Designing a minibinder against a nuclear transport factor 2 family protein

The target is a nuclear transport factor 2 family protein from Actinomycetota.

Target sequence: MNPRRLTYTSALERWDRDGIVDALSEDVVIHVAVHDGAMPGKDIARFLFGVLAEELGPMHVTDEIMEDHKAVVLFETSIGEHTAQGLNVMTLDPAGAITELTVFFRPLESLQRIADVIGARMAARFGPAPP

Starting binder sequence: SAERDRRVLKPVYERLALFAFASDGLARKAAESGGEERGYLPFYERVAAQARELAEAIEEGEVTTVEEAHEAARRLGSPELERIIRQLDREADQ

Folding the sequences together gives this model.
């Protein structure tokens, strides 16, 4: 029996955006790999994971480590022809919902390509109009 | 009321964080560009910094009412932040 896999991890591996977002608390804060500021809320999470599902290749979870209120998920994916490895560090509330999610990617070239795609989508949706 | 202030300031904080992120991205793109697009760099840097400053003030409890948020945007001299706050303030009544 394997009773402890997070619903988040199962949803992530399927690129199931609704399932990913359902695993998050209403107060979730996301720390993306290339921006120092926090990205709060489930609406931005839905947007980010939607973009990632469109732009990244198949997700393969390689490990999941859980300790009390923390979880770490390691995974492999791709962007275009470039492989990427990443991890999510998560804080869980007592109900098991994710309240904080920190994202890391390697190698640098893949991280930069992901950041460029996310940055372009964010600028188009939430940025100022040119002066 | 305090309840309304919290209901308005939460989405204001969230939108300011998103606006700052997006503005930082536009600044980086402008910095790598030439011509007219590079000329926008100071604008993007300014609005990102202003959005971060106000978002931090809300998060840290220095700004706790909707009126304080409006005043802070005016003190910053940011029509962009004022517009964001007005929109979300108005939407809270719908």
């Amino acid at each position: 029996m394997n009773p402890r896999r997070l619903t988040y991890t199962s949803a992530l591996e399927r690129w199931d955006r609704d399932g990913i977002v359902d695993a998050l608390s209403e107060d979730v804060v996301i720390h993306v790999a290339v921006h120092d500021g926090a990205m709060p809320g489930k609406d931005i999470a839905r947007f980010l994971f939607g973009v990632l599902a469109e732009e990244l290749g198949p997700m393969h979870v390689t490990d999941e480590i859980m300790e009390d209120h923390k979880a770490v998920v390691l995974f492999e994916t791709s962007i275009g022809e470039h492989t990427a490895q990443g991890l999510n560090v998560m804080t869980l509330d007592p109900a098991g919902a994710i309240t904080e999610l920190t994202v890391f990617f390697r190698p640098l070239e893949s991280l930069q390509r992901i950041a460029d795609v996310i940055g372009a989508r964010m600028a188009a949706r939430f940025g100022p109009a040119p002066p | 009321s305090a309840e309304r202030d919290r209901r308005v300031l939460k989405p204001v904080y969230e939108r300011l964080a998103l606006f700052a992120f997006a503005s930082d991205g536009l600044a980086r793109k402008a910095a790598e560009s030439g011509g007219e697009e590079r000329g926008y760099l100071p604008f993007y840097e300014r609005v990102a910094a202003q959005a971060r400053e106000l978002a931090e003030a809300i998060e840290e409890g220095e700004v706790t009412t909707v009126e304080e948020a409006h005043e802070a945007a005016r003190r910053l001299g940011s029509p962009e932040l004022e517009r964001i706050i007005r929109q979300l303030d108005r939407e809270a009544d719908q």

Nothing here is measured; every structure and outcome is a computed prediction.

1. After F19K/F43Y, the binder is predicted to bind far more loosely than the reference, the best design so far, which here is the starting sequence. Binder F19 in helix 1 lies against target G127 and P128, and binder F43 in helix 2 meets target P128 and P131. The candidate cannot be placed reliably on the target. Aromatic rings stack well against proline, so this loop may disfavor more polar partners, though the two mutations cannot be separated.

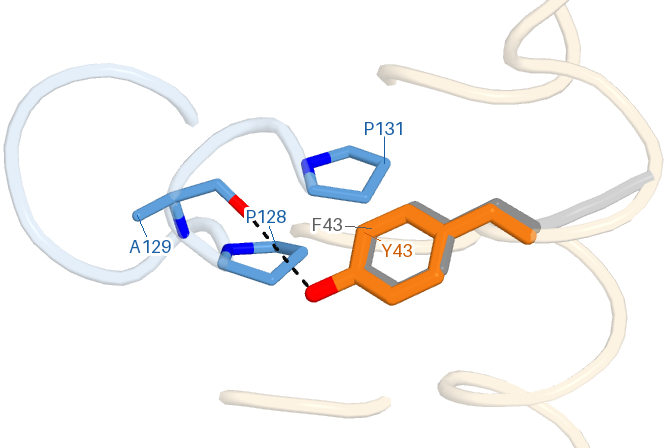
F43Y beside target P128, A129 and P131, with the old side chain in gray, the new one in orange and target residues in blue. Throughout, dashed lines are the polar contacts of just the one model drawn; the description keeps to bonds found in a majority of the models.

2. Predicted binding after F21H/Y40R is much worse than that of the reference. Binder F21 in helix 1 sits among target V32, H35, M39, I118 and M122, while binder Y40 in helix 2 rests on target P130 and P131. No dependable complex emerges. A polar histidine plausibly suits the largely hydrophobic patch poorly, although the arginine may contribute.

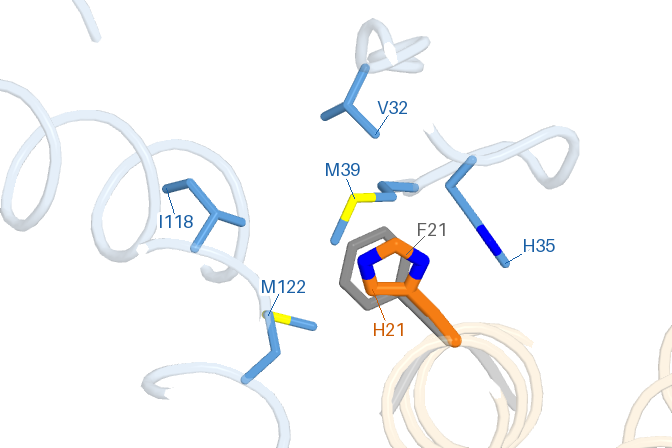
F21H, overlaid on the earlier pose, among target V32, H35, M39, I118 and M122.

3. F21E/A22R is flagged for a large predicted loss of affinity. Binder F21 gives up its ring, and its neighbor A22, which touches target F126, becomes long and charged. The binder's position is now uncertain. Burying charges among nonpolar side chains means stripping away their water, a likely cost of this pair.

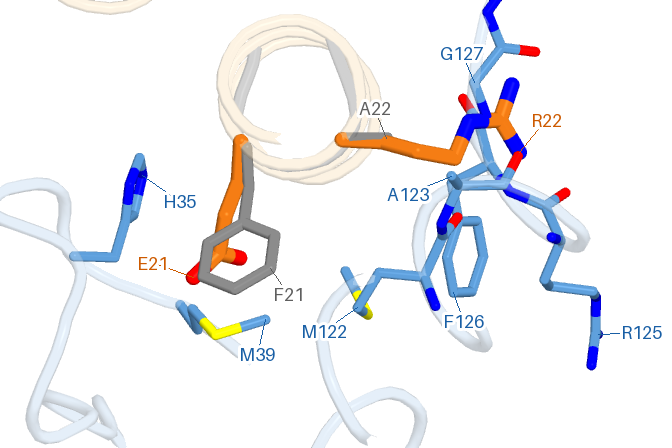
F21E/A22R, overlaid on the earlier pose, near target H35, M39, M122 and F126.

4. Given E14V, computed binding stays about level. Binder E14 in helix 1 lies against target P40, which the shorter valine only grazes, and binder A17 also loses touch with that proline. These contacts seem to have some slack. The starting design remains the reference.

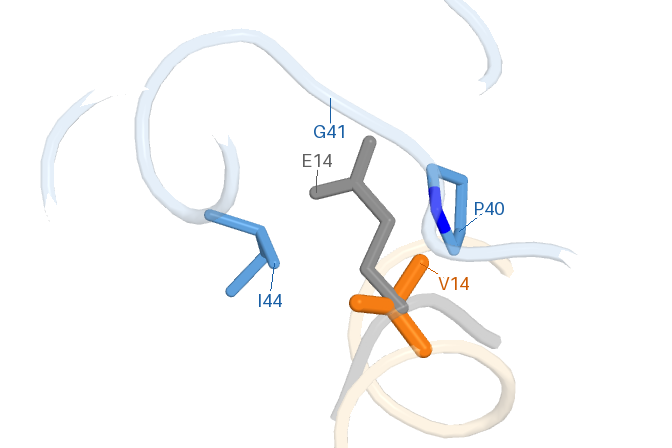
E14V beside target P40, G41 and I44.

5. Per the model, A20Y/D24E probably boosts affinity. In helix 1, binder A20 has no consistent partner and D24 only brushes target H35. The new Y20 lies against target H35 and G37 and hydrogen-bonds to target D36. The longer E24 rests against target H35 and hydrogen-bonds to it, despite approaching the like charge of target D36. Better reach toward this loop may explain the gain, though neither mutation is tested alone. Binder A22 also gains contact with target M122. Both mutations enter the reference.

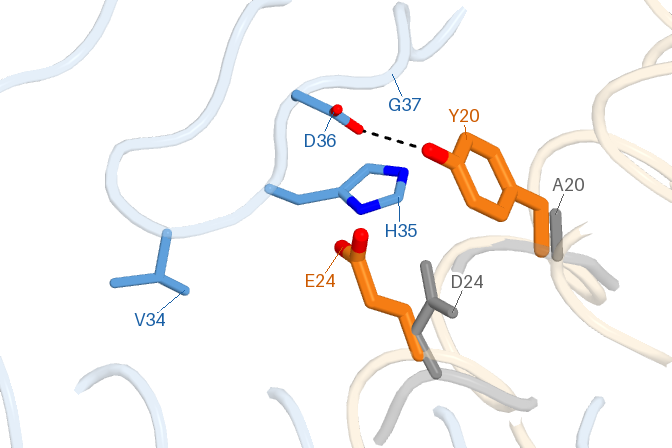
A20Y/D24E along target V34, H35, D36 and G37.

6. After Y13E, the binder is expected to bind much more loosely. Binder Y13 in helix 1 covers target P40, and with glutamate there the model finds no convincing arrangement. This single mutation suggests that the proline needs a broad ring face, which a carboxylate cannot supply.

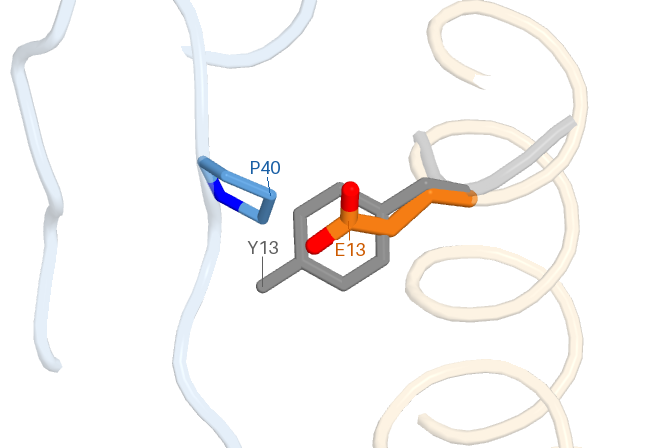
Y13E, overlaid on the earlier pose, next to target P40.

7. Modelled binding after L18P is far worse than that of the reference. Binder L18 contacts target I44, M122 and F126, whereas the candidate has no reliable placement. Proline lacks the backbone NH needed for helical hydrogen bonding, so it probably distorts helix 1, which carries most of the interface.

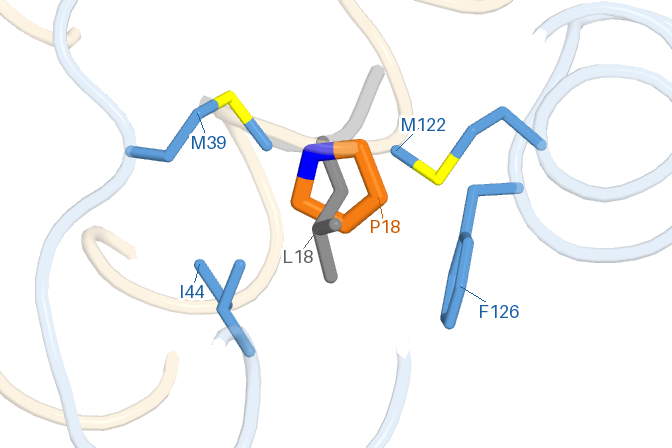
L18P, overlaid on the earlier pose, near target M39, I44, M122 and F126.

8. The prediction flags E24Y for a possible loss of affinity. The binder's tyrosine still touches target H35, but the glutamate's hydrogen bond is gone. That bond appears to be worth more than relief from the nearby negative charge of target D36. The reference keeps E24.

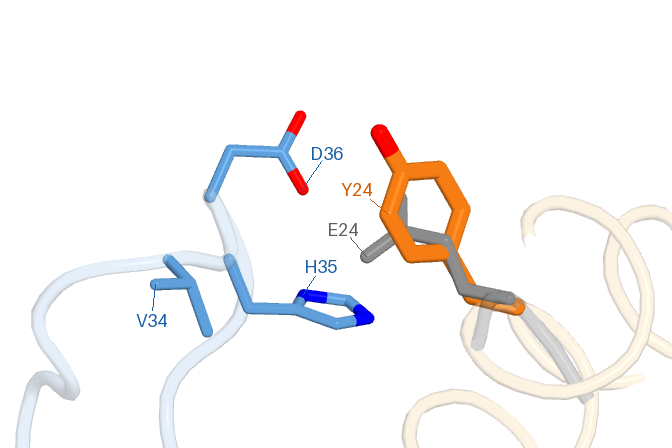
E24Y beside target V34, H35 and D36.

9. Given G25Y/E59K, predicted binding rises. Binder G25 in helix 1 makes no lasting contact, but Y25 lies across G119, A120 and A123 of a target helix, whose small residues leave room for a ring. Binder position 59 in helix 2 stays out of the interface before and after, so the contacts point to Y25 without isolating it. Elsewhere, binder K29 gains a salt bridge to target D116, and binder S23 meets target P128. Binder Y20 loses its hydrogen bond to target D36, binder E24 is no longer close to that charge, and binder A22 leaves target F126. Both mutations are carried forward.

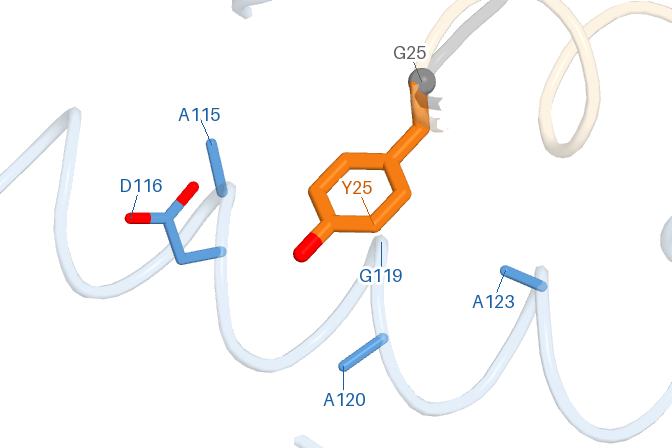
G25Y beside target D116, G119, A120 and A123.

10. Per the model, Y25F/Y40E probably lowers affinity sharply. Binder position 25 keeps a ring for target G119, A120 and A123 and loses only a hydroxyl, while position 40 trades its ring for a negative charge beside target P130 and P131. No trustworthy complex results. Y40E is the harsher chemical change, but either mutation could be responsible.

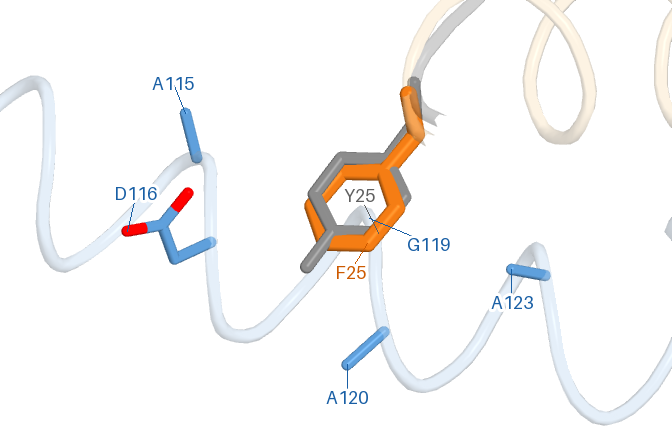
Y25F, overlaid on the earlier pose, near target D116, G119, A120 and A123.

11. After K29L, the binder is predicted to bind far more weakly. Leucine cannot form the salt bridge that binder K29 in helix 1 makes with target D116, and the binding position becomes uncertain. The charge pair seems important in this reference, although earlier designs dock without it.

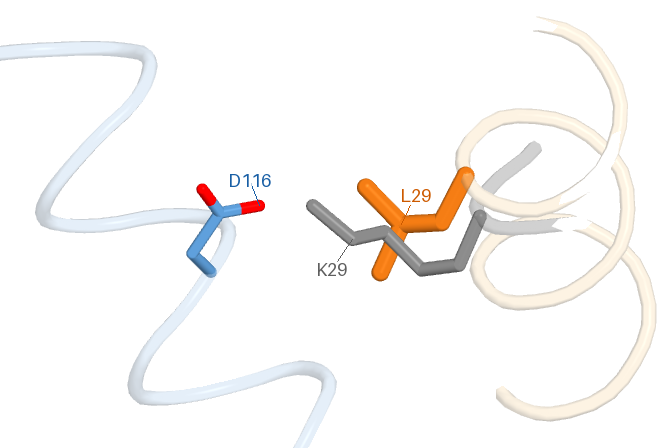
K29L, overlaid on the earlier pose, opposite target D116.

12. Computed binding after A22L/Y40L is on par with that of the reference. Binder L22 keeps alanine's contacts with target M122 and A123 and adds target F126 and G127, while binder L40 holds target P130 but releases P131. Binder K10 gains a salt bridge to target D27, and binder E14 reaches target G41 while nearing the like charge of D27. However, binder Y20 leaves target H35 and G37, and binder F21 leaves target I118. Gains and losses may cancel, and neither mutation is kept.

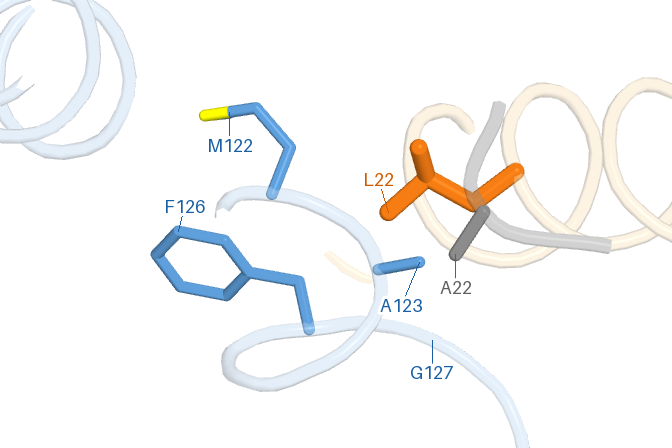
A22L among target M122, A123, F126 and G127.

13. F21S/A22M is flagged for a predicted loss of affinity. Where binder F21 fills the hydrophobic patch, serine only skims target H35, G37 and A38. Binder M22 extends beyond target M122 and A123 to H35, F126 and G127, but binder L18 loses target M122 and binder Y20 loses its loop contacts. The salt bridge from binder K10 to target D27 appears, along with like-charge approaches of binder E14 to target D27 and binder R15 to target R125. A larger neighbor apparently cannot replace the ring at 21.

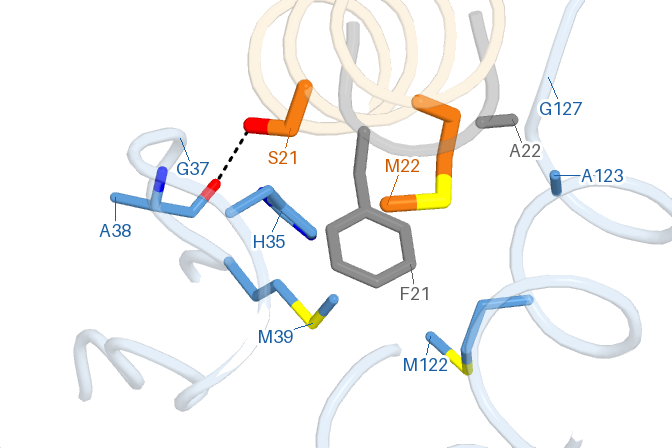
F21S/A22M near target H35, G37, A38, M122 and A123.

14. Given R15M, expected binding stays about level. Binder R15 in helix 1 hardly reaches target F126, whereas methionine settles against it, as does binder A22. Binder S23 meanwhile loses target P128. The added nonpolar contact brings no clear net benefit, and the reference is unchanged.

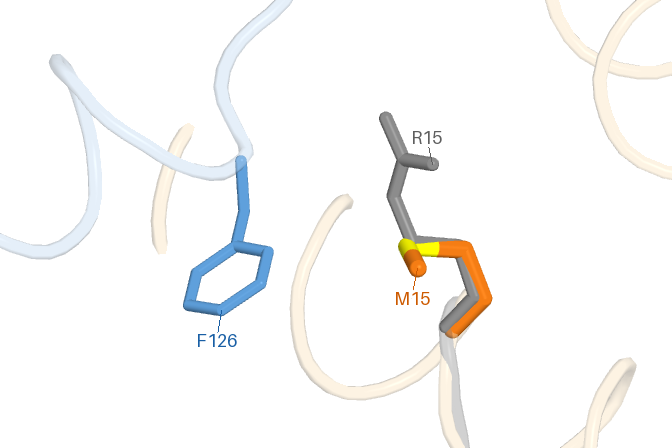
R15M beside target F126.

15. Per the model, Y20L/F43M probably weakens affinity greatly. Binder Y20, against target H35 and G37, and binder F43, against target P128 and P131, both lose their rings, and the candidate cannot be positioned with confidence. Since both replacements are hydrophobic, flat aromatic shape may matter at one or both sites.

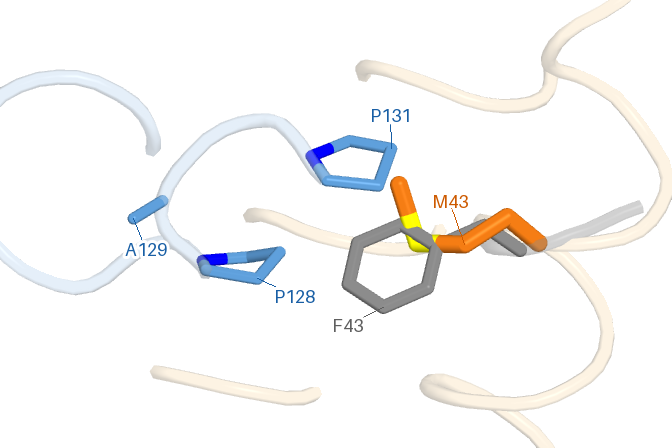
F43M, overlaid on the earlier pose, near target P128, A129 and P131.

16. After Y20S/Y40R, the modelled binder likely binds more loosely. Serine at binder position 20 gives up the contacts with target H35 and G37, and binder S23 loses target P128. Binder R40 still lies along target P130 and P131, as a long side chain can. The contacts make Y20S the likelier cause, although the pair does not prove it.

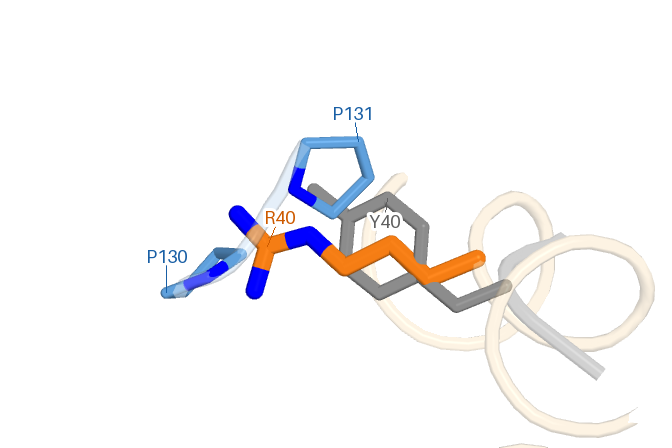
Y40R beside target P130 and P131.

17. Predicted binding after F19L/K29N falls far below that of the reference. The binder adopts a different pose, in which its L19 touches target I65 instead of G127 and P128, and its N29 has no regular partner to replace target D116. Losing the ring and the salt bridge together may remove what holds helix 1 in place.

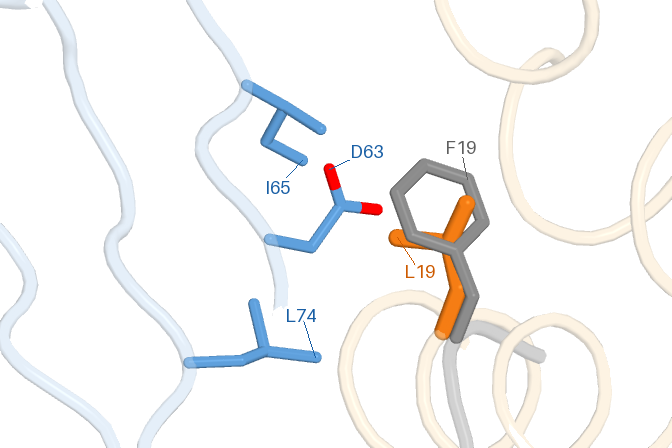
F19L, with the old binder overlaid on the new pose, near target D63, I65 and L74.

18. L18A is flagged for a predicted gain in affinity. The binder's alanine keeps contact with target I44 and F126 but lets go of M122. Binder K10 forms its salt bridge to target D27, binder E14 meets target G41, and binder R15 rests on target F126. Binder Y20 loses target G37, and binder S23 loses target P128. Replacing leucine may let this part of helix 1 settle differently, though the same salt bridge accompanies no gain in candidates 12 and 13. L18A joins the reference.

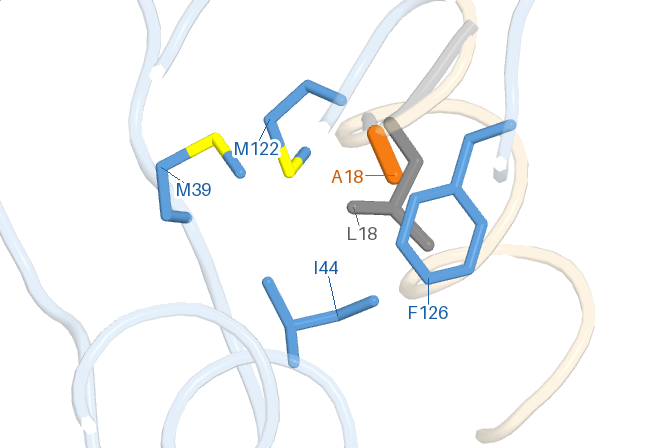
L18A among target M39, I44, M122 and F126.

19. Given A18E, modelled binding stays about level. Binder E18 touches target I44 and F126 and regains M122, perhaps through its methylene groups. Binder Y20 recovers target G37, while binder E14, R15 and A22 lose target G41, F126 and A123, respectively. Since glutamate does about as well as alanine, small size alone cannot explain the advantage over leucine. The reference keeps A18.

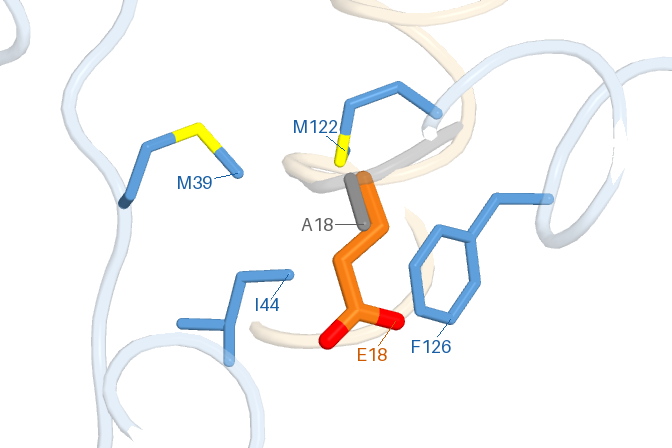
A18E among target M39, I44, M122 and F126.

The best design overall is candidate 18, which carries L18A/A20Y/D24E/G25Y/E59K. It is predicted to bind far better than the starting design, and its interface is modelled with confidence.

Final binder sequence: SAERDRRVLKPVYERLAAFYFASEYLARKAAESGGEERGYLPFYERVAAQARELAEAIKEGEVTTVEEAHEAARRLGSPELERIIRQLDREADQ

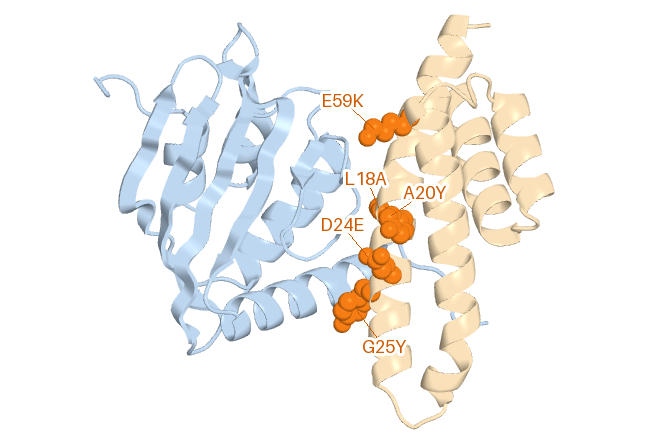
The whole final complex, with the target in pale blue, the binder in pale orange and the side chains that differ from the start as orange spheres.

For this target, the predictions favor a binder that presents aromatic rings along an intact helix 1. Binder F21 occupies the patch formed by target V32, H35, M39, I118 and M122, and binder Y13 covers target P40. Binder Y20 meets target H35, and binder Y25 lies over target G119, A120 and A123. Binder F19 and L26, with Y40, F43, Y44 and V47 from helix 2, offer aromatic and nonpolar surfaces to the target's proline-rich loop from G127 to P131. Among these rings, only Y13 is tested alone, so support for the others comes from paired mutations or contacts.

The predictions also favor well-placed polar partners: a glutamate at binder position 24 to hydrogen-bond with target H35, a lysine at 29 to pair with target D116 and, less certainly, a lysine at 10 for target D27. Binder position 18 does better with alanine than leucine and also accepts glutamate, while positions 14 and 15 tolerate the nonpolar replacements tried. The changes to avoid, according to the predictions, are proline at 18, an acid in place of the ring at 13, loss of the polar partners at 24 and 29, and combinations that remove the rings at 19, 20, 21 or 43.